# Nanobody substitutions against a response regulator

The target is a response regulator, or one domain of it: MVISADNLNLPQASESRRRVLIAEDEILIRMDIADTLREQGWEVVEAGTADDALAVLARDQQLEMVLTDVHMPGSHTGLDLARMVKQSYRHIKVAVMSGQHRPSDDDRNLFDLFLQKPVPNIVSALSPLADNIDD

The starting nanobody, numbered sequentially along its chain: EVQLLESGGGEVQPGGSLRLSCAASGFTSSDDIQHWYRQAPGKQREWVSTIFPNGFAVYAESVKGRFTISRDNAKNTLYLQMSSLRAEDTAVYYCARATPENPRRPVWGQGTLVTVKP

Predicted structure:
């Protein structure tokens, strides 16, 4: 790979705006997901709690997607985070992941995608939602 | 278009308290996202706090535990209760309000000055 002034073009594949907030309290899981997505050109912001994720949402004007674990420590759950995104950021897509949680009817409207952990190919799982095919 | 007007700024001693208000006029929605920002002299504007439509509030680390954001939807007014004020809290404080459809394009108030005397 050649490193040059033309490398200014590489970061700007971001016209697709694949910028995701990952809310996951287990640092190794979060790092693995984040690294995998970054290798594919995604911009990733990480949060270890739903409260930190909400603070990111409040100030980050470029987010297009939230991926959250259902169960996290703190004042708010991942489902609380999902609810806030659906209510307050109508253009942001929400994916929820869990090892054990099954969506209830009450929770079904809080997310666009549910992922059962482990997610063997997070890029393939999230890409259709990020593209929203044309959106 | 909504218009925002802050009030309640002034001079205060370290350790003191102030309550800022932000009155909204024009068309508003209870689904709006409401924020406080501040800008110290010579510095970039920084985020202070946000309250979401359901009442959840988040804070910058520098103010957590000392500031409380709240609102009264019937009065179309956003509040910032500031306590344990420090010299570094000296800034012009701005409220901002955005719709869920356009969360990245808030309407801004004119600002109110808070001065914490050394």
């Amino acid at each position: 790979m050649v490193i040059s002034a033309d490398n200014l073009n590489l970061p700007q594949a971001s016209e697709s705006r694949r910028r995701v907030l990952i809310a996951e309290d287990e640092i190794l899981i979060r790092m693995d997901i984040a690294d995998t997505l970054r290798e594919q050109g995604w911009e990733v912001v990480e949060a270890g709690t739903a409260d930190d994720a909400l603070a990111v949402l409040a100030r980050d004007q470029q987010l297009e997607m939230v991926l959250t674990d259902v169960h996290m420590p703190g004042s708010h759950t991942g489902l609380d985070l999902a609810r806030m995104v659906k209510q307050s950021y109508r253009h942001i897509k929400v994916a929820v992941m869990s090892g054990q949680h099954r969506p209830s009817d009450d929770d079904r409207n809080l997310f666009d995608l549910f992922l059962q952990k482990p997610v063997p190919n997070i890029v393939s799982a999230l890409s259709p939602l990020a593209d929203n095919i044309d959106d | 278009e909504v218009q925002l007007l802050e009030s309640g700024g002034g001079e205060v001693q370290p350790g003191g308290s102030l309550r800022l208000s932000c009155a909204a006029s024009g068309f508003t929605s209870s689904d709006d996202i409401q924020h406080w920002y501040r800008q110290a002299p010579g510095k970039q504007r920084e985020w202070v706090s946000t309250i979401f439509p359901n009442g959840f509030a988040v804070y910058a680390e520098s103010v957590k535990g000392r500031f409380t954001i709240s609102r009264d939807n019937a009065k179309n007014t956003l509040y910032l209760q500031m306590s344990s004020l420090r010299a570094e809290d000296t800034a012009v404080y701005y409220c901002a309000r955005a719709t869920p459809e356009n969360p990245r394009r808030p309407v801004w108030g004119q600002g109110t000055l808070v001065t914490v005397k050394p």

All structures and binding outcomes here are computed predictions, not measurements.

## CDR2 and the surface around target M84

Which direction does the predicted affinity move with F52M? Sharply downward. In the starting design, F52 of the binder's CDR2 loop rests against target L54, M84 and Y89, a largely hydrophobic patch. Methionine is also hydrophobic, but it is flexible and has no flat ring, and the variant cannot be placed reliably on the target. F52 stays.

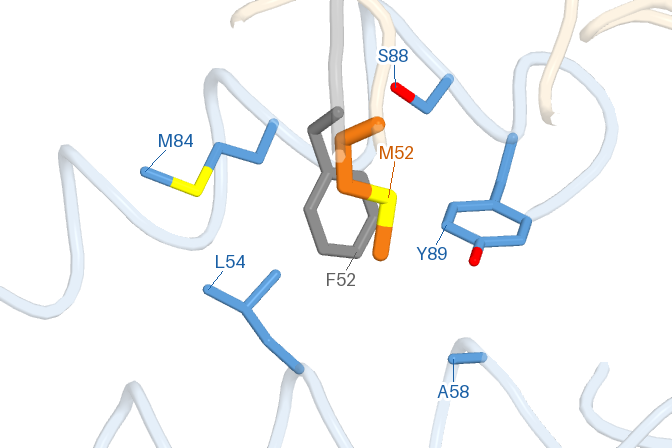
F52M beside target L54, M84 and Y89, with the old side chain in gray, the new one in orange and target residues in blue. Here and below, any dashes link polar atoms that lie close in one sampled model; only those that persist from model to model count as bonds in the text.

True or false: F52I strengthens predicted binding. False; it gets much weaker. Isoleucine offers a short, branched side chain where the ring met target L54, M84 and Y89, and no dependable complex emerges. Hydrophobicity alone appears insufficient here.

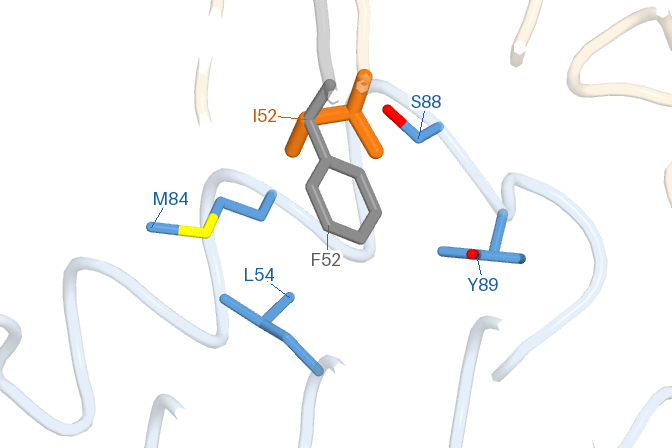
F52I with target L54, M84, S88 and Y89.

True or false: with N54G, the binder is no longer expected to bind as well as the starting design. False; it is predicted to bind about as well. Binder N54, in CDR2, touches target M84, whereas glycine makes no consistent contact. The lost interaction seems to contribute little, but with nothing gained, N54 is retained.

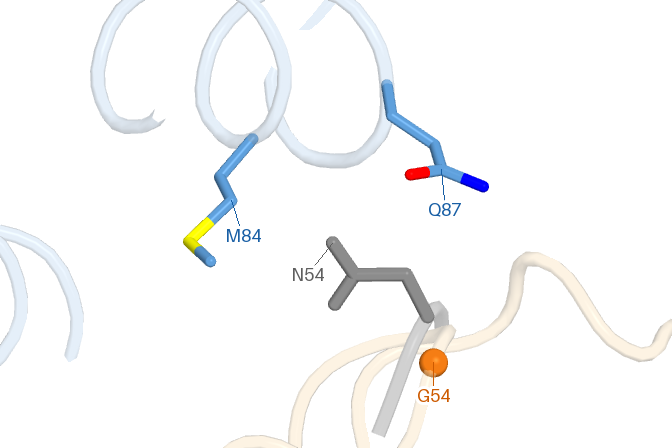
N54G near target M84 and Q87.

## CDR1 and CDR2 along the target's helices

Does I33M reduce predicted binding? No, it increases it. This CDR1 position lies against target S88 and Y89 both before and after the substitution, while binder N54 loses touch with target M84. The contacts alone do not explain the gain, though a longer, flexible side chain may settle more snugly against the tyrosine ring. I33M is carried forward as the best design so far.

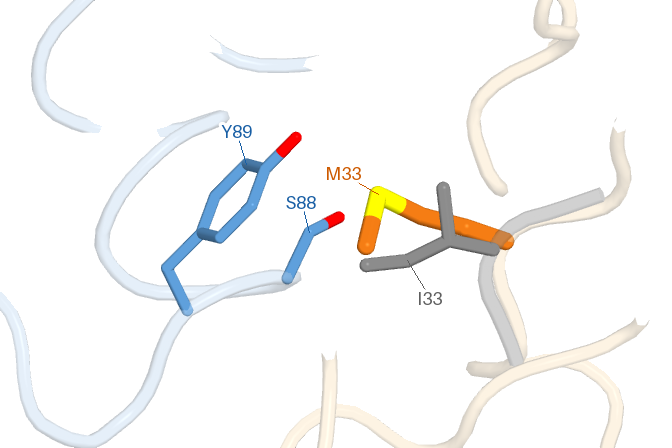
I33M beside target S88 and Y89.

Which way does the modelled affinity move with M33F? Far downward. Binder M33 sits against target S88 and Y89, but with phenylalanine there is no convincing bound arrangement. A broad, rigid ring may be too bulky for a space that accepts isoleucine or methionine.

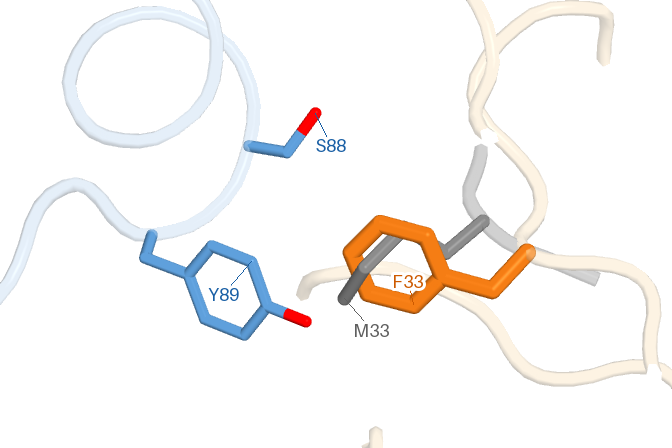
M33F with target S88 and Y89.

True or false: V58L strengthens computed binding. False; it gets weaker. Binder V58, in CDR2, contacts target L54 and A55, and leucine keeps only the first of these. The binder's framework also loses contacts, W47 with target A55 and T50 with target A58. The longer side chain may prop this face of the nanobody away from the helix, and V58 stays.

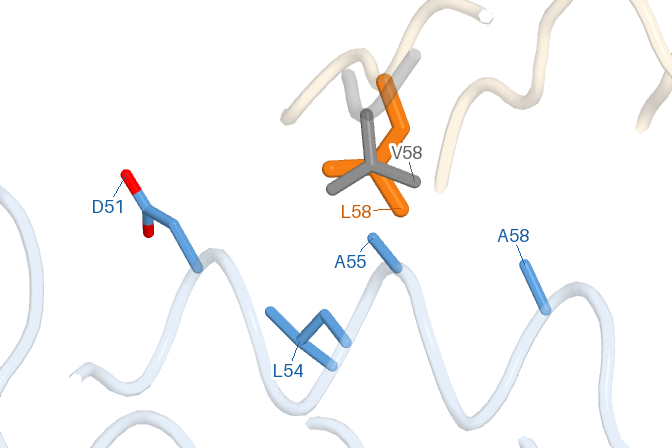
V58L near target D51, L54, A55 and A58.

True or false: with F52I added to I33M, predicted binding falls short of the best design so far. True, by a wide margin. Binder F52 still meets target L54, M84 and Y89 in this background, and isoleucine again leaves the binder without a trustworthy placement. The methionine in CDR1 does not appear to compensate for the missing ring.

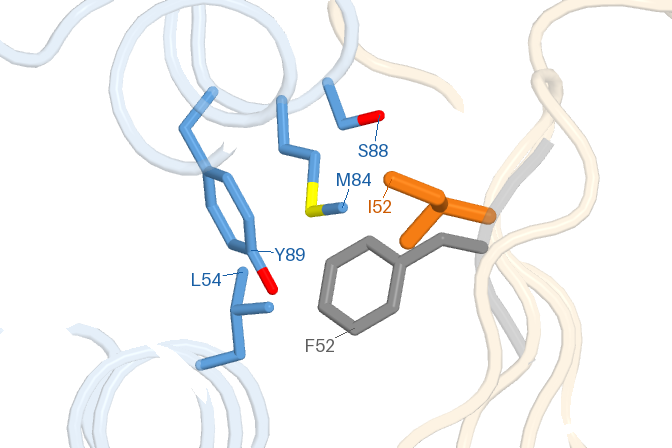
F52I in the I33M background, with target L54, M84 and Y89.

Does F52L reduce predicted binding? Yes, greatly. Leucine branches at the same carbon as phenylalanine, yet it also fails to give a reliable complex. It probably cannot reproduce the broad, flat surface that the ring presents to target L54, M84 and Y89.

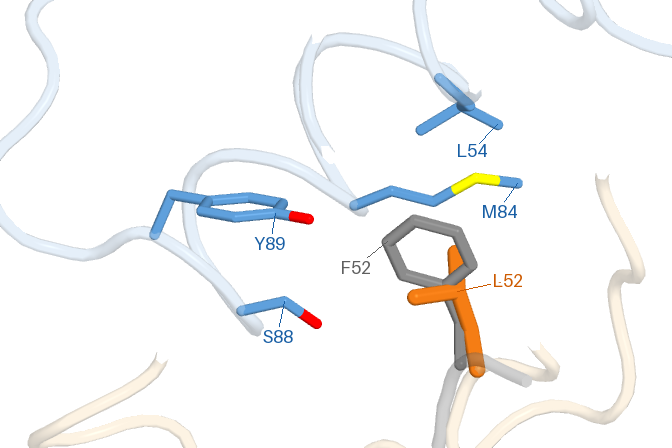
F52L beside target L54, M84, S88 and Y89.

In which direction does M33P move the expected affinity? Downward. Like methionine, proline touches target S88 and Y89, and binder D31 even gains hydrogen bonds to target Q87 and S88. However, binder F56 loses target M84, and binder P100 loses both its contact with target Q87 and its backbone hydrogen bond to target R90. Proline's constrained backbone may reshape CDR1 at the expense of the other loops. M33 stays.

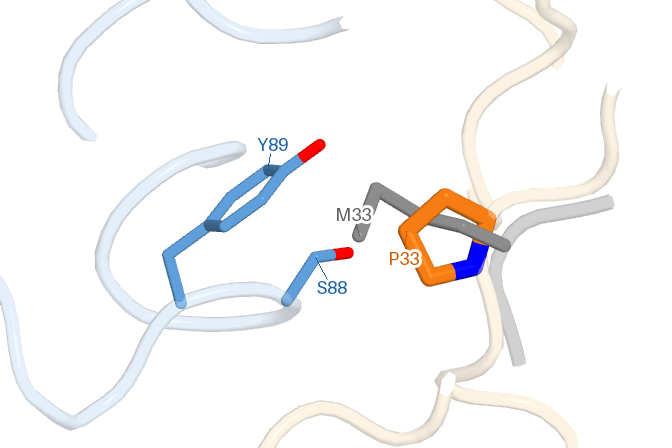
M33P next to target S88 and Y89.

True or false: F56V strengthens predicted binding. True, it improves. In the best design so far, F56 of CDR2 contacts target D51, L54, H76 and M84, while valine reaches only H76 and M84. Touching more residues is therefore not always better. The ring may crowd this spot or sit poorly beside the charged target D51, although the contacts do not settle the cause. I33M+F56V is carried forward.

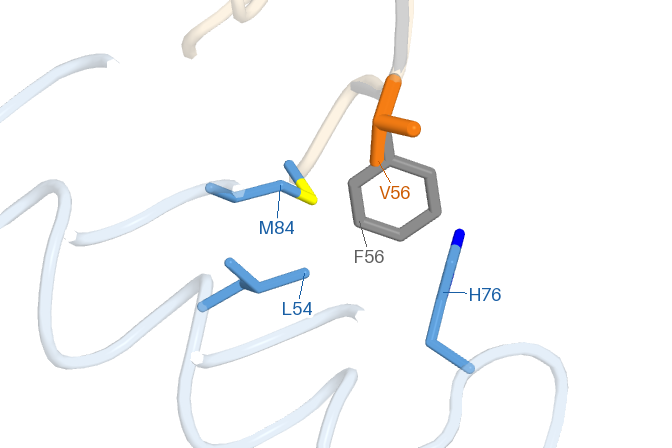
F56V with target L54, H76 and M84, the previous binder superimposed on the new pose.

True or false: with F52K, the binder is no longer predicted to bind as well as the best design so far. True, it fares far worse. Binder F52 now lies against target L54 and M84, and the lysine variant has no well-defined position on the target. Besides removing the ring, lysine would bring a charge to a nonpolar patch, which is likely to be costly.

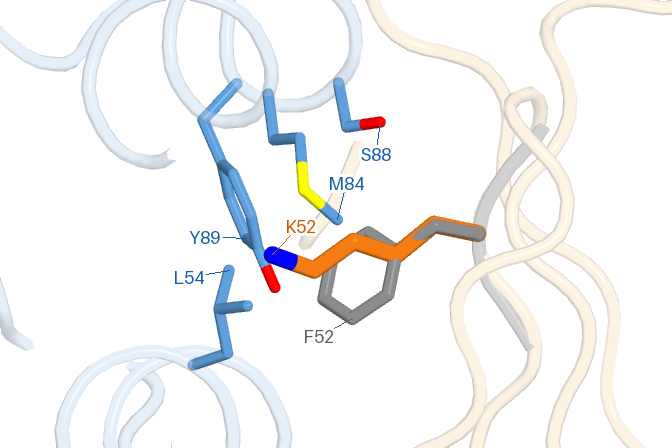
F52K superimposed on the earlier design's pose, with target L54, M84, S88 and Y89.

Does V58Y reduce modelled binding? Yes, it does. Tyrosine keeps valine's contacts with target L54 and A55 and adds packing and a hydrogen bond with target D51, while binder P53 gains a contact with target Q87. These additions do not account for the decline. Taken with the leucine result, it suggests that this position prefers a small side chain, and V58 is retained.

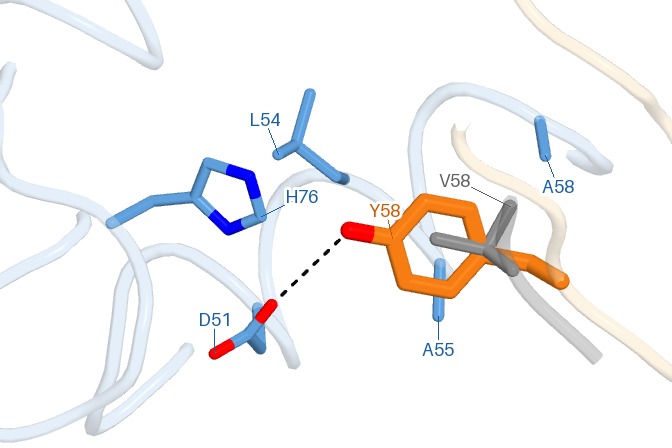
V58Y among target D51, L54, A55, A58 and H76.

## CDR3 and CDR2 around the target's M84 to I92 stretch

Which direction does the computed affinity take with P100S? Downward. Binder P100, in CDR3, rests on target Q87, S88 and R90 and shares a backbone hydrogen bond with R90. Serine loses the Q87 contact but keeps the others and adds another hydrogen bond to R90. Elsewhere, binder D31 gains a hydrogen bond to target Q87 and a salt bridge with target R90, and binder P53 reaches target Q87. Proline's rigidity and compact fit may be worth more than these new interactions. P100 stays.

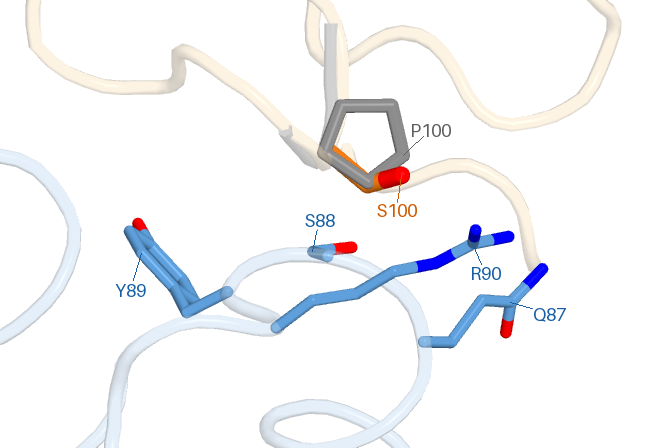
P100S beside target Q87, S88, Y89 and R90.

True or false: N54F strengthens predicted binding. False; it is essentially unchanged. Phenylalanine keeps asparagine's contact with target M84 and extends to Q87, while binder F52 trades target M84 for S88. As with glycine, this CDR2 position seems indifferent to side-chain size, and the substitution is not kept.

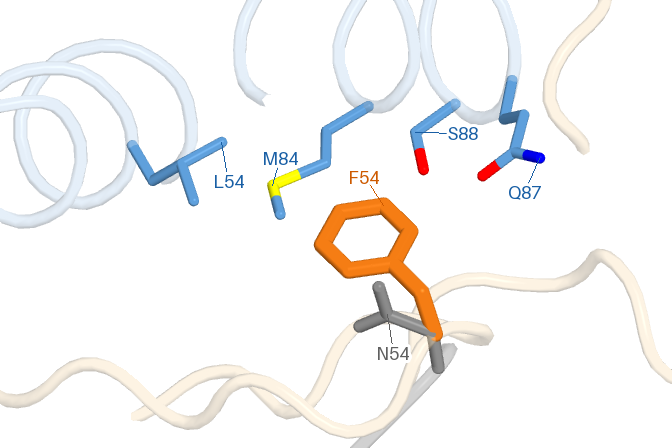
N54F near target L54, M84, Q87 and S88.

True or false: with P100W, expected binding no longer matches the best design so far. True, it is much weaker. Proline fits against target Q87, S88 and R90, where a helix gives way to a loop, but tryptophan yields no credible complex. It removes the backbone constraint, as serine does, and its bulk may also keep the two backbones from pairing.

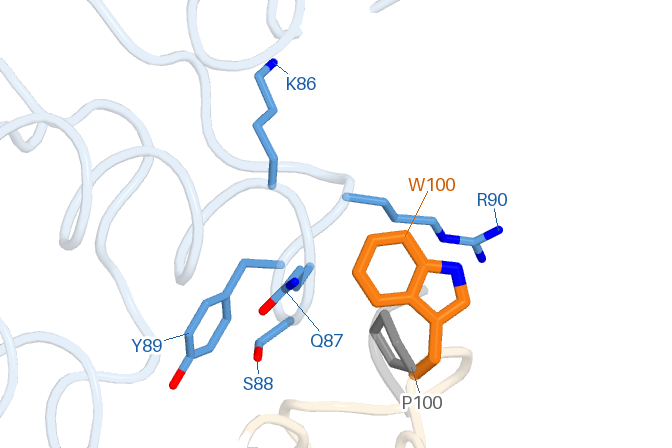
P100W with target K86, Q87, S88, Y89 and R90.

Does F52M reduce predicted binding when added to I33M+F56V? Yes, severely. The phenylalanine contacts target L54 and M84, and methionine once more leaves the binder's placement uncertain. The apparent need for the ring persists despite the changes around it.

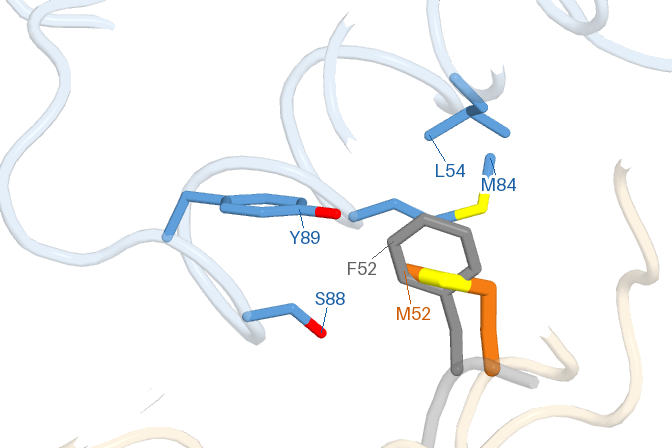
F52M in the I33M+F56V background, with target L54, M84 and Y89.

Which way does the predicted affinity move with P103Y? Upward. Binder P103, in CDR3, touches target Y89 and H91. Tyrosine keeps both and also reaches target I92, so its ring plausibly covers more of this aromatic and hydrophobic loop surface. The substitution is kept.

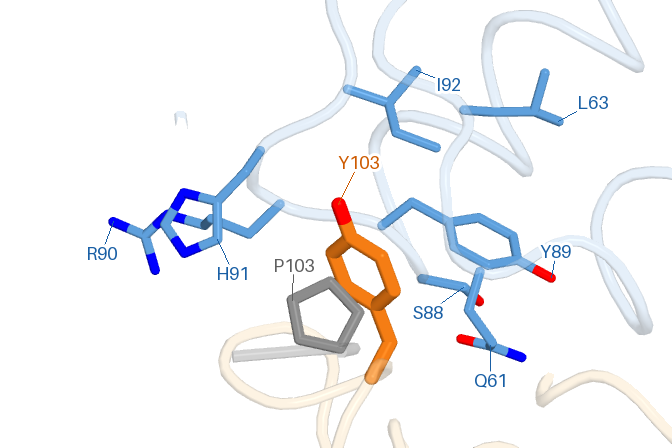
P103Y with target Y89, H91, I92 and their neighbours.

## The whole interface

The best design overall is I33M+F56V+P103Y, which has a confidently modelled interface and is predicted to bind far better than the starting nanobody.

Its sequence: EVQLLESGGGEVQPGGSLRLSCAASGFTSSDDMQHWYRQAPGKQREWVSTIFPNGVAVYAESVKGRFTISRDNAKNTLYLQMSSLRAEDTAVYYCARATPENYRRPVWGQGTLVTVKP

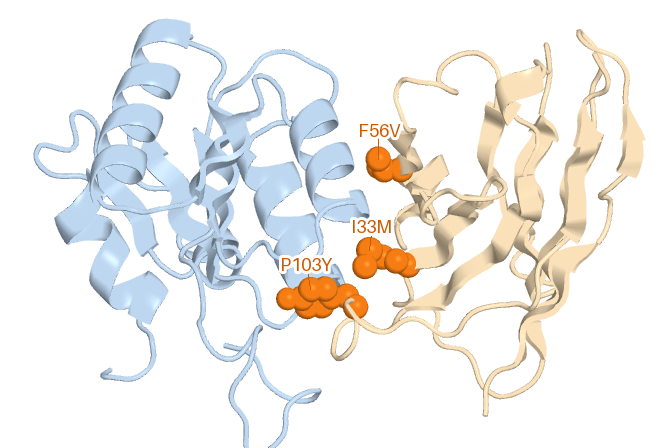
The final complex, with the target in pale blue, the binder in pale orange and the side chains of I33M+F56V+P103Y as orange spheres.

The predictions favor a largely hydrophobic binding face with closely matched side-chain sizes. Binder position 52 calls for phenylalanine against target L54, M84 and Y89. Around it, the preferred binder residues are a flexible methionine at 33 against target S88 and Y89, small valines at 56 near target M84 and at 58 near target L54 and A55, and a tyrosine at 103 over target Y89, H91 and I92. Binder position 100 favors proline, with its backbone bonded to target R90, while binder position 54 tolerates both small and large residues.

Other contacts appear in the final model but are untested by substitution. Framework W47 and T50 lie on the helix around target A58, binder E101 forms a salt bridge with target R90, and binder R104 hydrogen-bonds to the backbone of target Q61 and L63.

On the binder, the predictions argue against aliphatic or lysine replacements for F52, phenylalanine or proline at 33, larger side chains at 58, and serine or tryptophan at 100. They also caution against choosing a substitution only for an added hydrogen bond, since fit appears to matter more on this surface.